# An antibody against the organic hydroperoxide resistance regulator, side chain by side chain

The surface this antibody covers is mostly nonpolar: a helical stretch rich in proline and leucine, next to another that offers histidine, leucine and cysteine. It belongs to the organic hydroperoxide resistance transcriptional regulator of Alphaproteobacteria.

Target sequence: MDRSLTTDDLLCFSVYAVNHAISRLYRPLLAPLGLTYPQYLVLVALWDRDQRRVNDLGAELQLDSNTLTPLLKRMEAAGLVTRQRNPEDERSLIVTLTAKGRDLQSHAGALTTCVQDAMGEDLDELAALRDRLHALRDRLEQQ

Starting antibody Fv: VH: QVQLVQSGAEVKKPGASVKVSCKAFGYNLTKDVIHWVRQAPGQGLEWVGWIYPKPNMINYAQKFQGRVTMTRDTSISTAYMELSRLRSDDTAVYYCARAPADEKIAKIWGQGTMVTVSS VL: DIQMTQSPSSVSASVGDRVTIACRASESIDNNLNWYQQRPGKAPQLLIYAASNLASGVPSRFSGSGSGTDFTLTINSLQPEDFATYYCQQYEGGTVTFGGGTKLEIK

Computed backbone of the complex, before any changes:
Amino acid sequence: MDRSLTTDDLLCFSVYAVNHAISRLYRPLLAPLGLTYPQYLVLVALWDRDQRRVNDLGAELQLDSNTLTPLLKRMEAAGLVTRQRNPEDERSLIVTLTAKGRDLQSHAGALTTCVQDAMGEDLDELAALRDRLHALRDRLEQQ
Amino acid sequence: QVQLVQSGAEVKKPGASVKVSCKAFGYNLTKDVIHWVRQAPGQGLEWVGWIYPKPNMINYAQKFQGRVTMTRDTSISTAYMELSRLRSDDTAVYYCARAPADEKIAKIWGQGTMVTVSS
Amino acid sequence: DIQMTQSPSSVSASVGDRVTIACRASESIDNNLNWYQQRPGKAPQLLIYAASNLASGVPSRFSGSGSGTDFTLTINSLQPEDFATYYCQQYEGGTVTFGGGTKLEIK
């Protein structure tokens, strides 16, 4: 008798389960800062390169506009970012860090170290896994 | 069952430093944020800052930035607050209080540590 | 920084009275507000969290209301153990500010 297929047999479910585990790992770490995990990802992207078009930010973070727009509105209300009309394209917005949003970067090192420790001790193995995940992402995006 | 026990009273001269300890009993510090709050005699409560021991994440009130250092030793379940360049208006009872990181609710308070700064 | 203005600074009342204490934030803090009771010589104790939720073991004569910038603590039918100092506390955005306190004294 062949074994029944389970969700553990599916690579796609394994990726899904890891994503949820990462979100649960970040939740208690980010809660004292008043941040959700998606908000943290937006900050990380803006710390790397500020003053981003909303569409470009959504593409980088793999978030559609139905998810990203209310997320950015909440971050603006919390004083973390501003959203201003793009002078080159009146229908798009530019997202810019406030001083409050910039200052949260001081916690990024502690958060990164804590998360890396939770994922395992071998940084070379984690980097290899990241590279394999990037390769898979790139392959899937060419479909 | 769960409690926070603080170090004893301190008398200091202006310009000195003080380090107050806060030891947790009945639980592990790694899931909690530890707040430090002070109260000058006859006055209200004033937040000094918090430390989240597991990631060693720290946030100070702006008034104390540059003079306060919060540290921890998770192996002995203890948090510390050090205040430097003491002035007479730093005379206060200093409390530690725990809040679970995901709840932001300070339910458990230490007994307080009186720090007296006088010439 | 968010400023918290608490009023009145003191109130005299009798056992059985109803007392209302107000707290105003300098900017919206949604419902990120706690109320604490402090008896003389003791550490503060949590009464209300998230503006309106009673902490465990707190009598139902205590209630909290409000959101945004204006918040109220109400004590119905005061008891002798309620004579203490009360503080509001905001926790918006990972920082903390306390109100100046309200001392409730027996008349």

Heavy-chain residues carry the prefix H:, light-chain residues carry L:, and target residues have no prefix. Numbering runs sequentially along each chain and follows no antibody scheme. All structures and binding effects here are computed predictions, with no experimental measurements behind them. Each candidate is built from the best design so far and compared with it.

## CDR-H3 and its light-chain neighbours

The first candidate, H:A101E, is predicted to weaken binding greatly. H:Ala101 rests its methyl group against Pro28 and Pro32, whereas with glutamate the antibody cannot be placed reliably on the target. A longer, charged side chain probably fits badly against these nonpolar rings. The starting design stays.

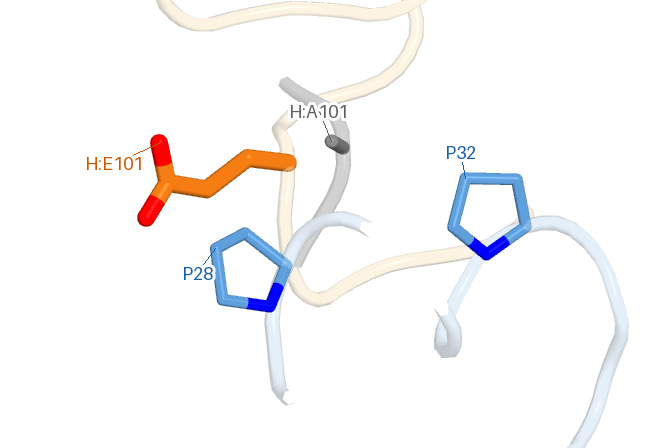
H:A101E beside target Pro28 and Pro32, with the old side chain in gray, the new one in orange and target residues in blue. Only one of the repeated predictions is pictured each time, with dashes for its possible hydrogen bonds; the text goes by what most predictions agree on, which may be fewer bonds.

One position along, H:D102E is predicted to boost binding. The aspartate only grazes Ala31, but glutamate lies against Arg27 and Pro28 and forms a salt bridge with Arg27. Its extra methylene seems to supply the reach needed to pair the charges. H:Lys104 also settles against Ala31, and this candidate becomes the best design so far.

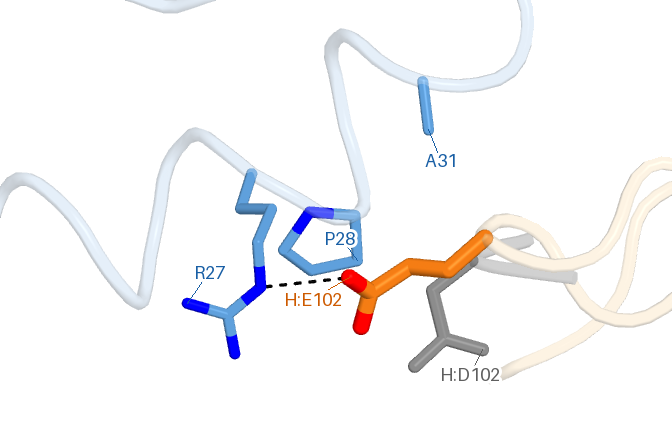
H:D102E with target Arg27, Pro28 and Ala31.

With H:K104R, L:G94P and L:V96Y together, predicted affinity rises. The arginine gives up the lysine's hydrogen bond to the Ala31 backbone but lies across both Ala31 and Pro32. Where L:Gly94 merely brushes Pro32 and Leu33, proline makes nonpolar contact with Leu33 and Leu104. L:Tyr96 hydrogen-bonds to the backbone of Pro32, replacing a valine with no lasting contact.

Elsewhere, H:Asn59 gains a hydrogen bond to His107. Closer involvement of the light chain is a plausible explanation, though this candidate cannot separate the contributions. All three changes are carried forward.

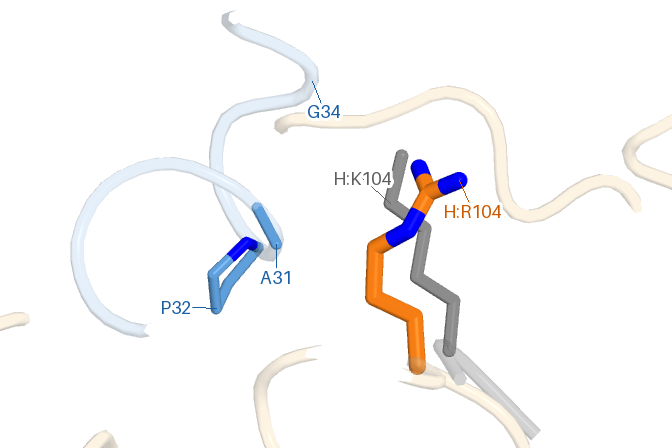
H:K104R with target Ala31, Pro32 and Gly34.

## CDR-H2 and CDR-L3 around Pro32

The candidate combining H:Y52M, L:E92S and L:P94V is a poorer predicted binder. In the best design so far, H:Tyr52 covers Pro28, Leu29 and Pro32 and hydrogen-bonds to the Pro28 backbone; methionine keeps only Leu29. L:Ser92 loses the glutamate's faint touch on Gly34 and Ala78, and L:Val94 holds Leu33 but not Leu104.

The hydrogen bond from L:Tyr96 also disappears. H:Arg104 now bonds to the Pro32 backbone and H:Pro55 meets Ala110, apparently without making up the difference. No single change can be blamed, and none is kept.

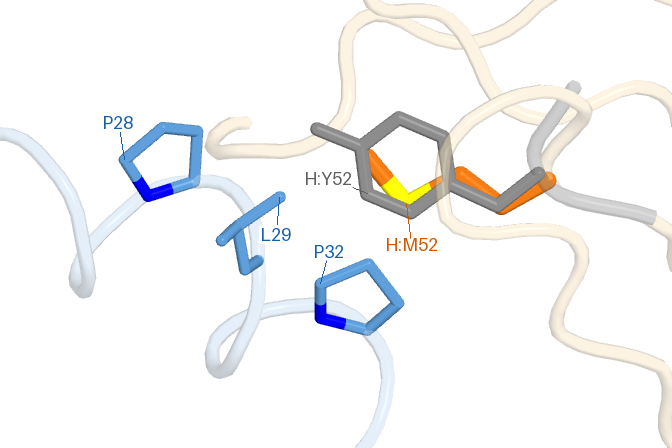
H:Y52M with target Pro28, Leu29 and Pro32.

L:G93N is predicted to diminish binding. The glycine sits lightly beside Pro32, Leu33, Gly34 and Lys100. Asparagine makes firmer contact with Lys100, but L:Pro94 loses Leu104 and L:Tyr96 loses its backbone hydrogen bond. The local gain seems to come at the neighbours' expense, so glycine stays.

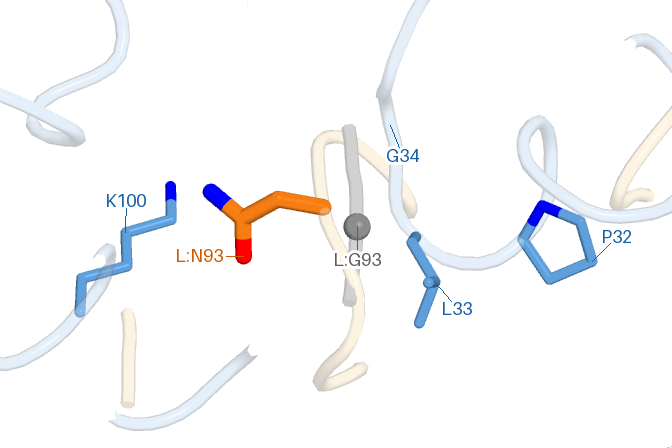
L:G93N with target Pro32, Leu33, Gly34 and Lys100.

Back on the heavy chain, H:Y52W is predicted to be harmful. Tryptophan still covers Pro28, Leu29 and Pro32, but lacks tyrosine's hydrogen bond. Around it, H:Lys54 parts from Cys114, H:Pro55 from Leu29 and H:Ala101 from Pro28. The larger ring may be holding its neighbours away from the surface, and the change is dropped.

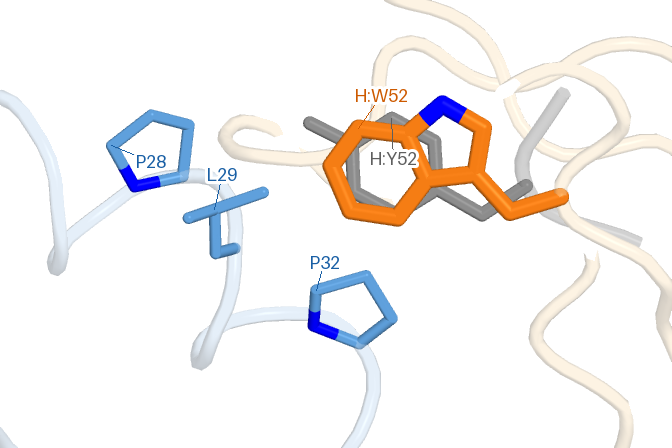
H:Y52W with target Pro28, Leu29 and Pro32.

With L:G93I, predicted affinity falls. Of the glycine's light contacts, isoleucine retains only the one with Lys100. Once again L:Pro94 leaves Leu104 and L:Tyr96 loses its bond to Pro32. Because a polar and a nonpolar replacement cause the same losses, the loop probably depends on glycine's small size or backbone freedom. Glycine is retained.

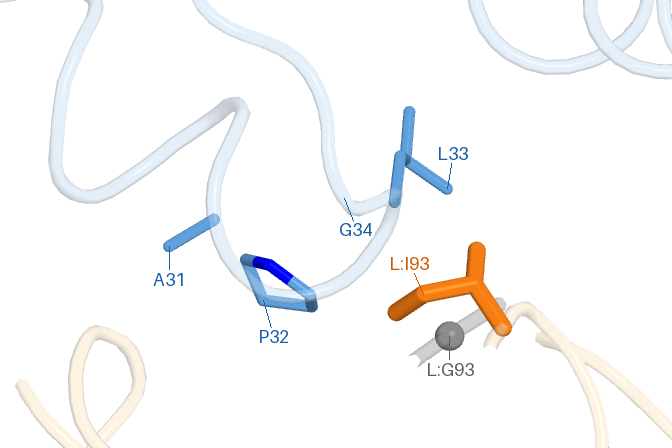
L:G93I with target Ala31, Pro32, Leu33 and Gly34.

## CDR-H1

The candidate carrying H:L29F is a better predicted binder. Neither leucine nor phenylalanine makes steady contact with the target, and the only contact to change is that of H:Ala101 with Pro32, which is lost. The contacts do not explain the gain, though the ring might support the loop from within the antibody. This is now the best design so far.

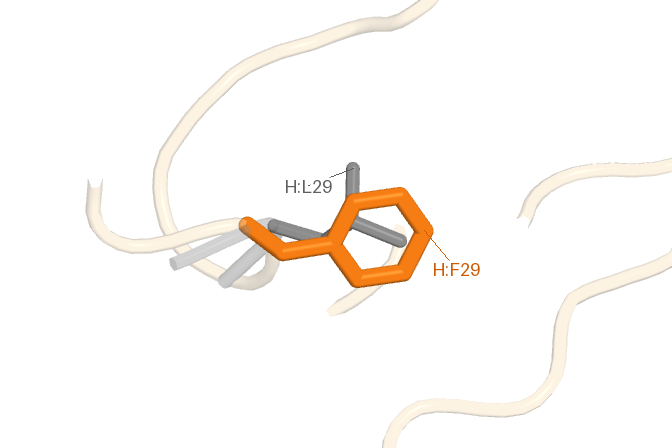
H:L29F, with no target residue near enough to be drawn.

## Along CDR-H2

H:W50Q is predicted to be very harmful. The tryptophan lays its broad ring against Pro32 and Leu33, and with glutamine no dependable binding arrangement emerges. A smaller, polar amide presumably cannot replace that nonpolar cover. Tryptophan stays.

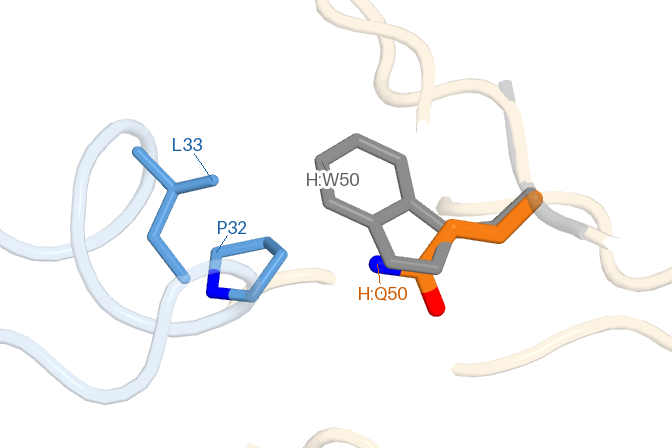
H:W50Q laid onto the earlier design's pose, with target Pro32 and Leu33.

When H:P55F, H:N59L and H:A101V come together, predicted affinity falls steeply. Phenylalanine meets Leu29 and Cys114, as proline does, and valine adds Pro32 to the alanine's contact with Pro28. Leucine, however, cannot make the asparagine's hydrogen bond to His107 and scarcely reaches that residue.

Meanwhile H:Tyr52 loses its hydrogen bond and its hold on Pro28 and Leu29. Added bulk may displace the tyrosine, but the damage cannot be assigned to any one change. The set is discarded.

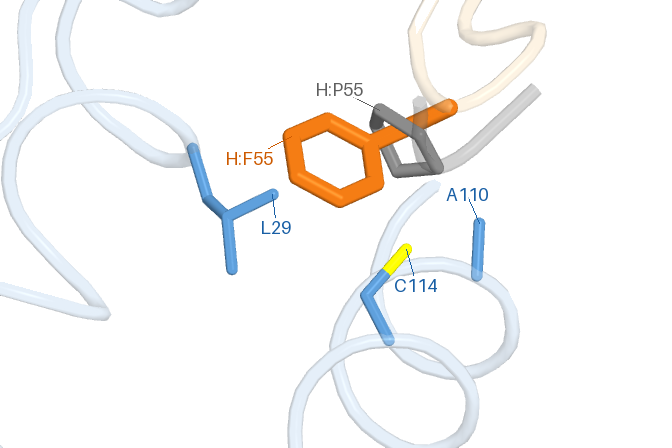
H:P55F with target Leu29, Ala110 and Cys114.

H:K54M is predicted to be harmless, with no clear benefit. Both lysine and methionine lean on Cys114, which suggests that this contact uses the side chain's nonpolar length more than its charge. The best design so far keeps its lysine.

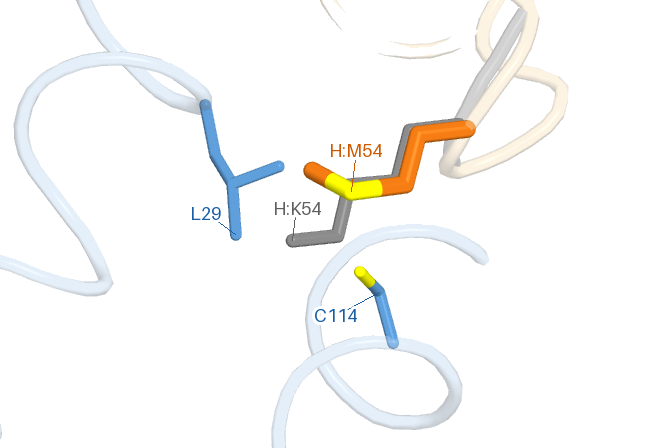
H:K54M with target Leu29 and Cys114.

After H:I58T, predicted affinity is about the same. Either residue only skims His107, while neighbouring H:Met57 trades contact with Leu33 for Ala110. So marginal a position may have little reason to prefer one branched side chain over the other. The change is not adopted.

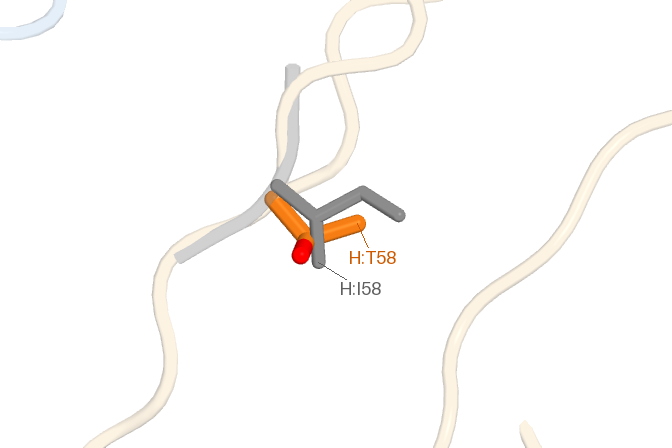
H:I58T, with no target residue close enough to show.

H:Y52T is predicted to diminish binding sharply. In place of tyrosine's hydrogen bond and broad cover of Pro28, Leu29 and Pro32, threonine manages a faint touch on Pro32. H:Met57 shifts from Leu33 to Leu29, and H:Asn59 lets go of His107. A hydroxyl seems of little use here without the ring that carries it to the target, and tyrosine remains.

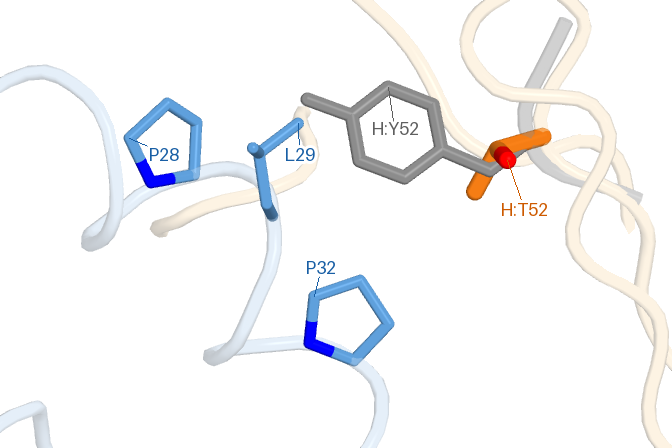
H:Y52T with target Pro28, Leu29 and Pro32.

## CDR-L3 and the target backbone

L:Y96F is predicted to weaken binding. Tyrosine rests on Pro32 and hydrogen-bonds to its backbone, whereas phenylalanine has no stable contact. H:Asn59 also loses its bond to His107, and L:Pro94 its contact with Leu104. H:Ala101 regains Pro32 and H:Arg104 bonds to the Ala31 backbone, but these appear insufficient. Since only a hydroxyl is removed, that group likely anchors the ring. Tyrosine is kept.

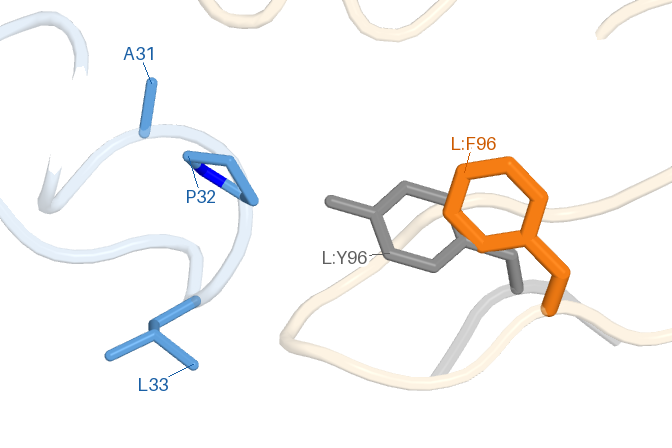
L:Y96F with target Ala31, Pro32 and Leu33.

## The whole interface

The best design overall carries H:L29F, H:D102E, H:K104R, L:G94P and L:V96Y. It is a far better predicted binder than the starting design, and its interface is modelled with confidence.

Its sequence: VH: QVQLVQSGAEVKKPGASVKVSCKAFGYNFTKDVIHWVRQAPGQGLEWVGWIYPKPNMINYAQKFQGRVTMTRDTSISTAYMELSRLRSDDTAVYYCARAPAEERIAKIWGQGTMVTVSS VL: DIQMTQSPSSVSASVGDRVTIACRASESIDNNLNWYQQRPGKAPQLLIYAASNLASGVPSRFSGSGSGTDFTLTINSLQPEDFATYYCQQYEGPTYTFGGGTKLEIK

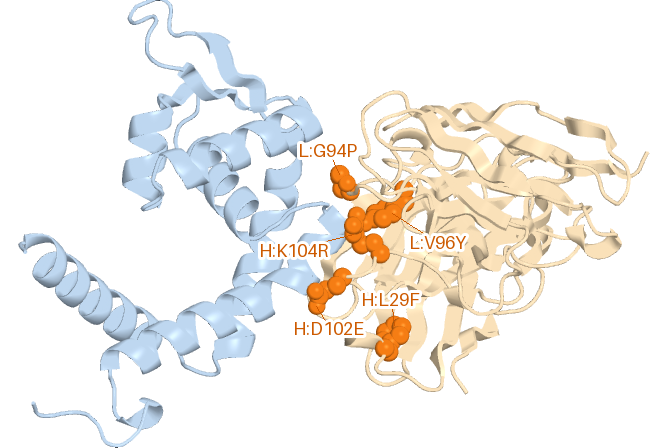
The whole final complex, with the target in pale blue, the antibody in pale orange and side chains that differ from the start as orange spheres.

The predictions favor a binder that surrounds Pro32 and its neighbours with closely fitted, mostly nonpolar surfaces. H:Trp50 and H:Tyr52 supply the central rings, supported by H:Val33 and H:Arg104, with a small H:Ala101 against Pro28. H:Pro55, H:Met57 and L:Pro94 extend the cover toward Cys114, Leu111 and Leu104.

Polar groups are favored where they reach a partner: H:Glu102 to Arg27, H:Asn59 to His107, and H:Tyr52 and L:Tyr96 to the backbones of Pro28 and Pro32. Glycine at L:93 and phenylalanine at H:29 are preferred too, possibly for loop shape, while H:54 tolerates methionine and H:58 threonine.

The predictions argue against glutamate at H:101, glutamine at H:50, a side chain at L:93 and removal of the hydroxyl at L:96. At H:52, methionine, tryptophan and threonine all appear in poorer predicted binders, which suggests that this part of the target wants tyrosine's particular combination of ring size and hydrogen bonding.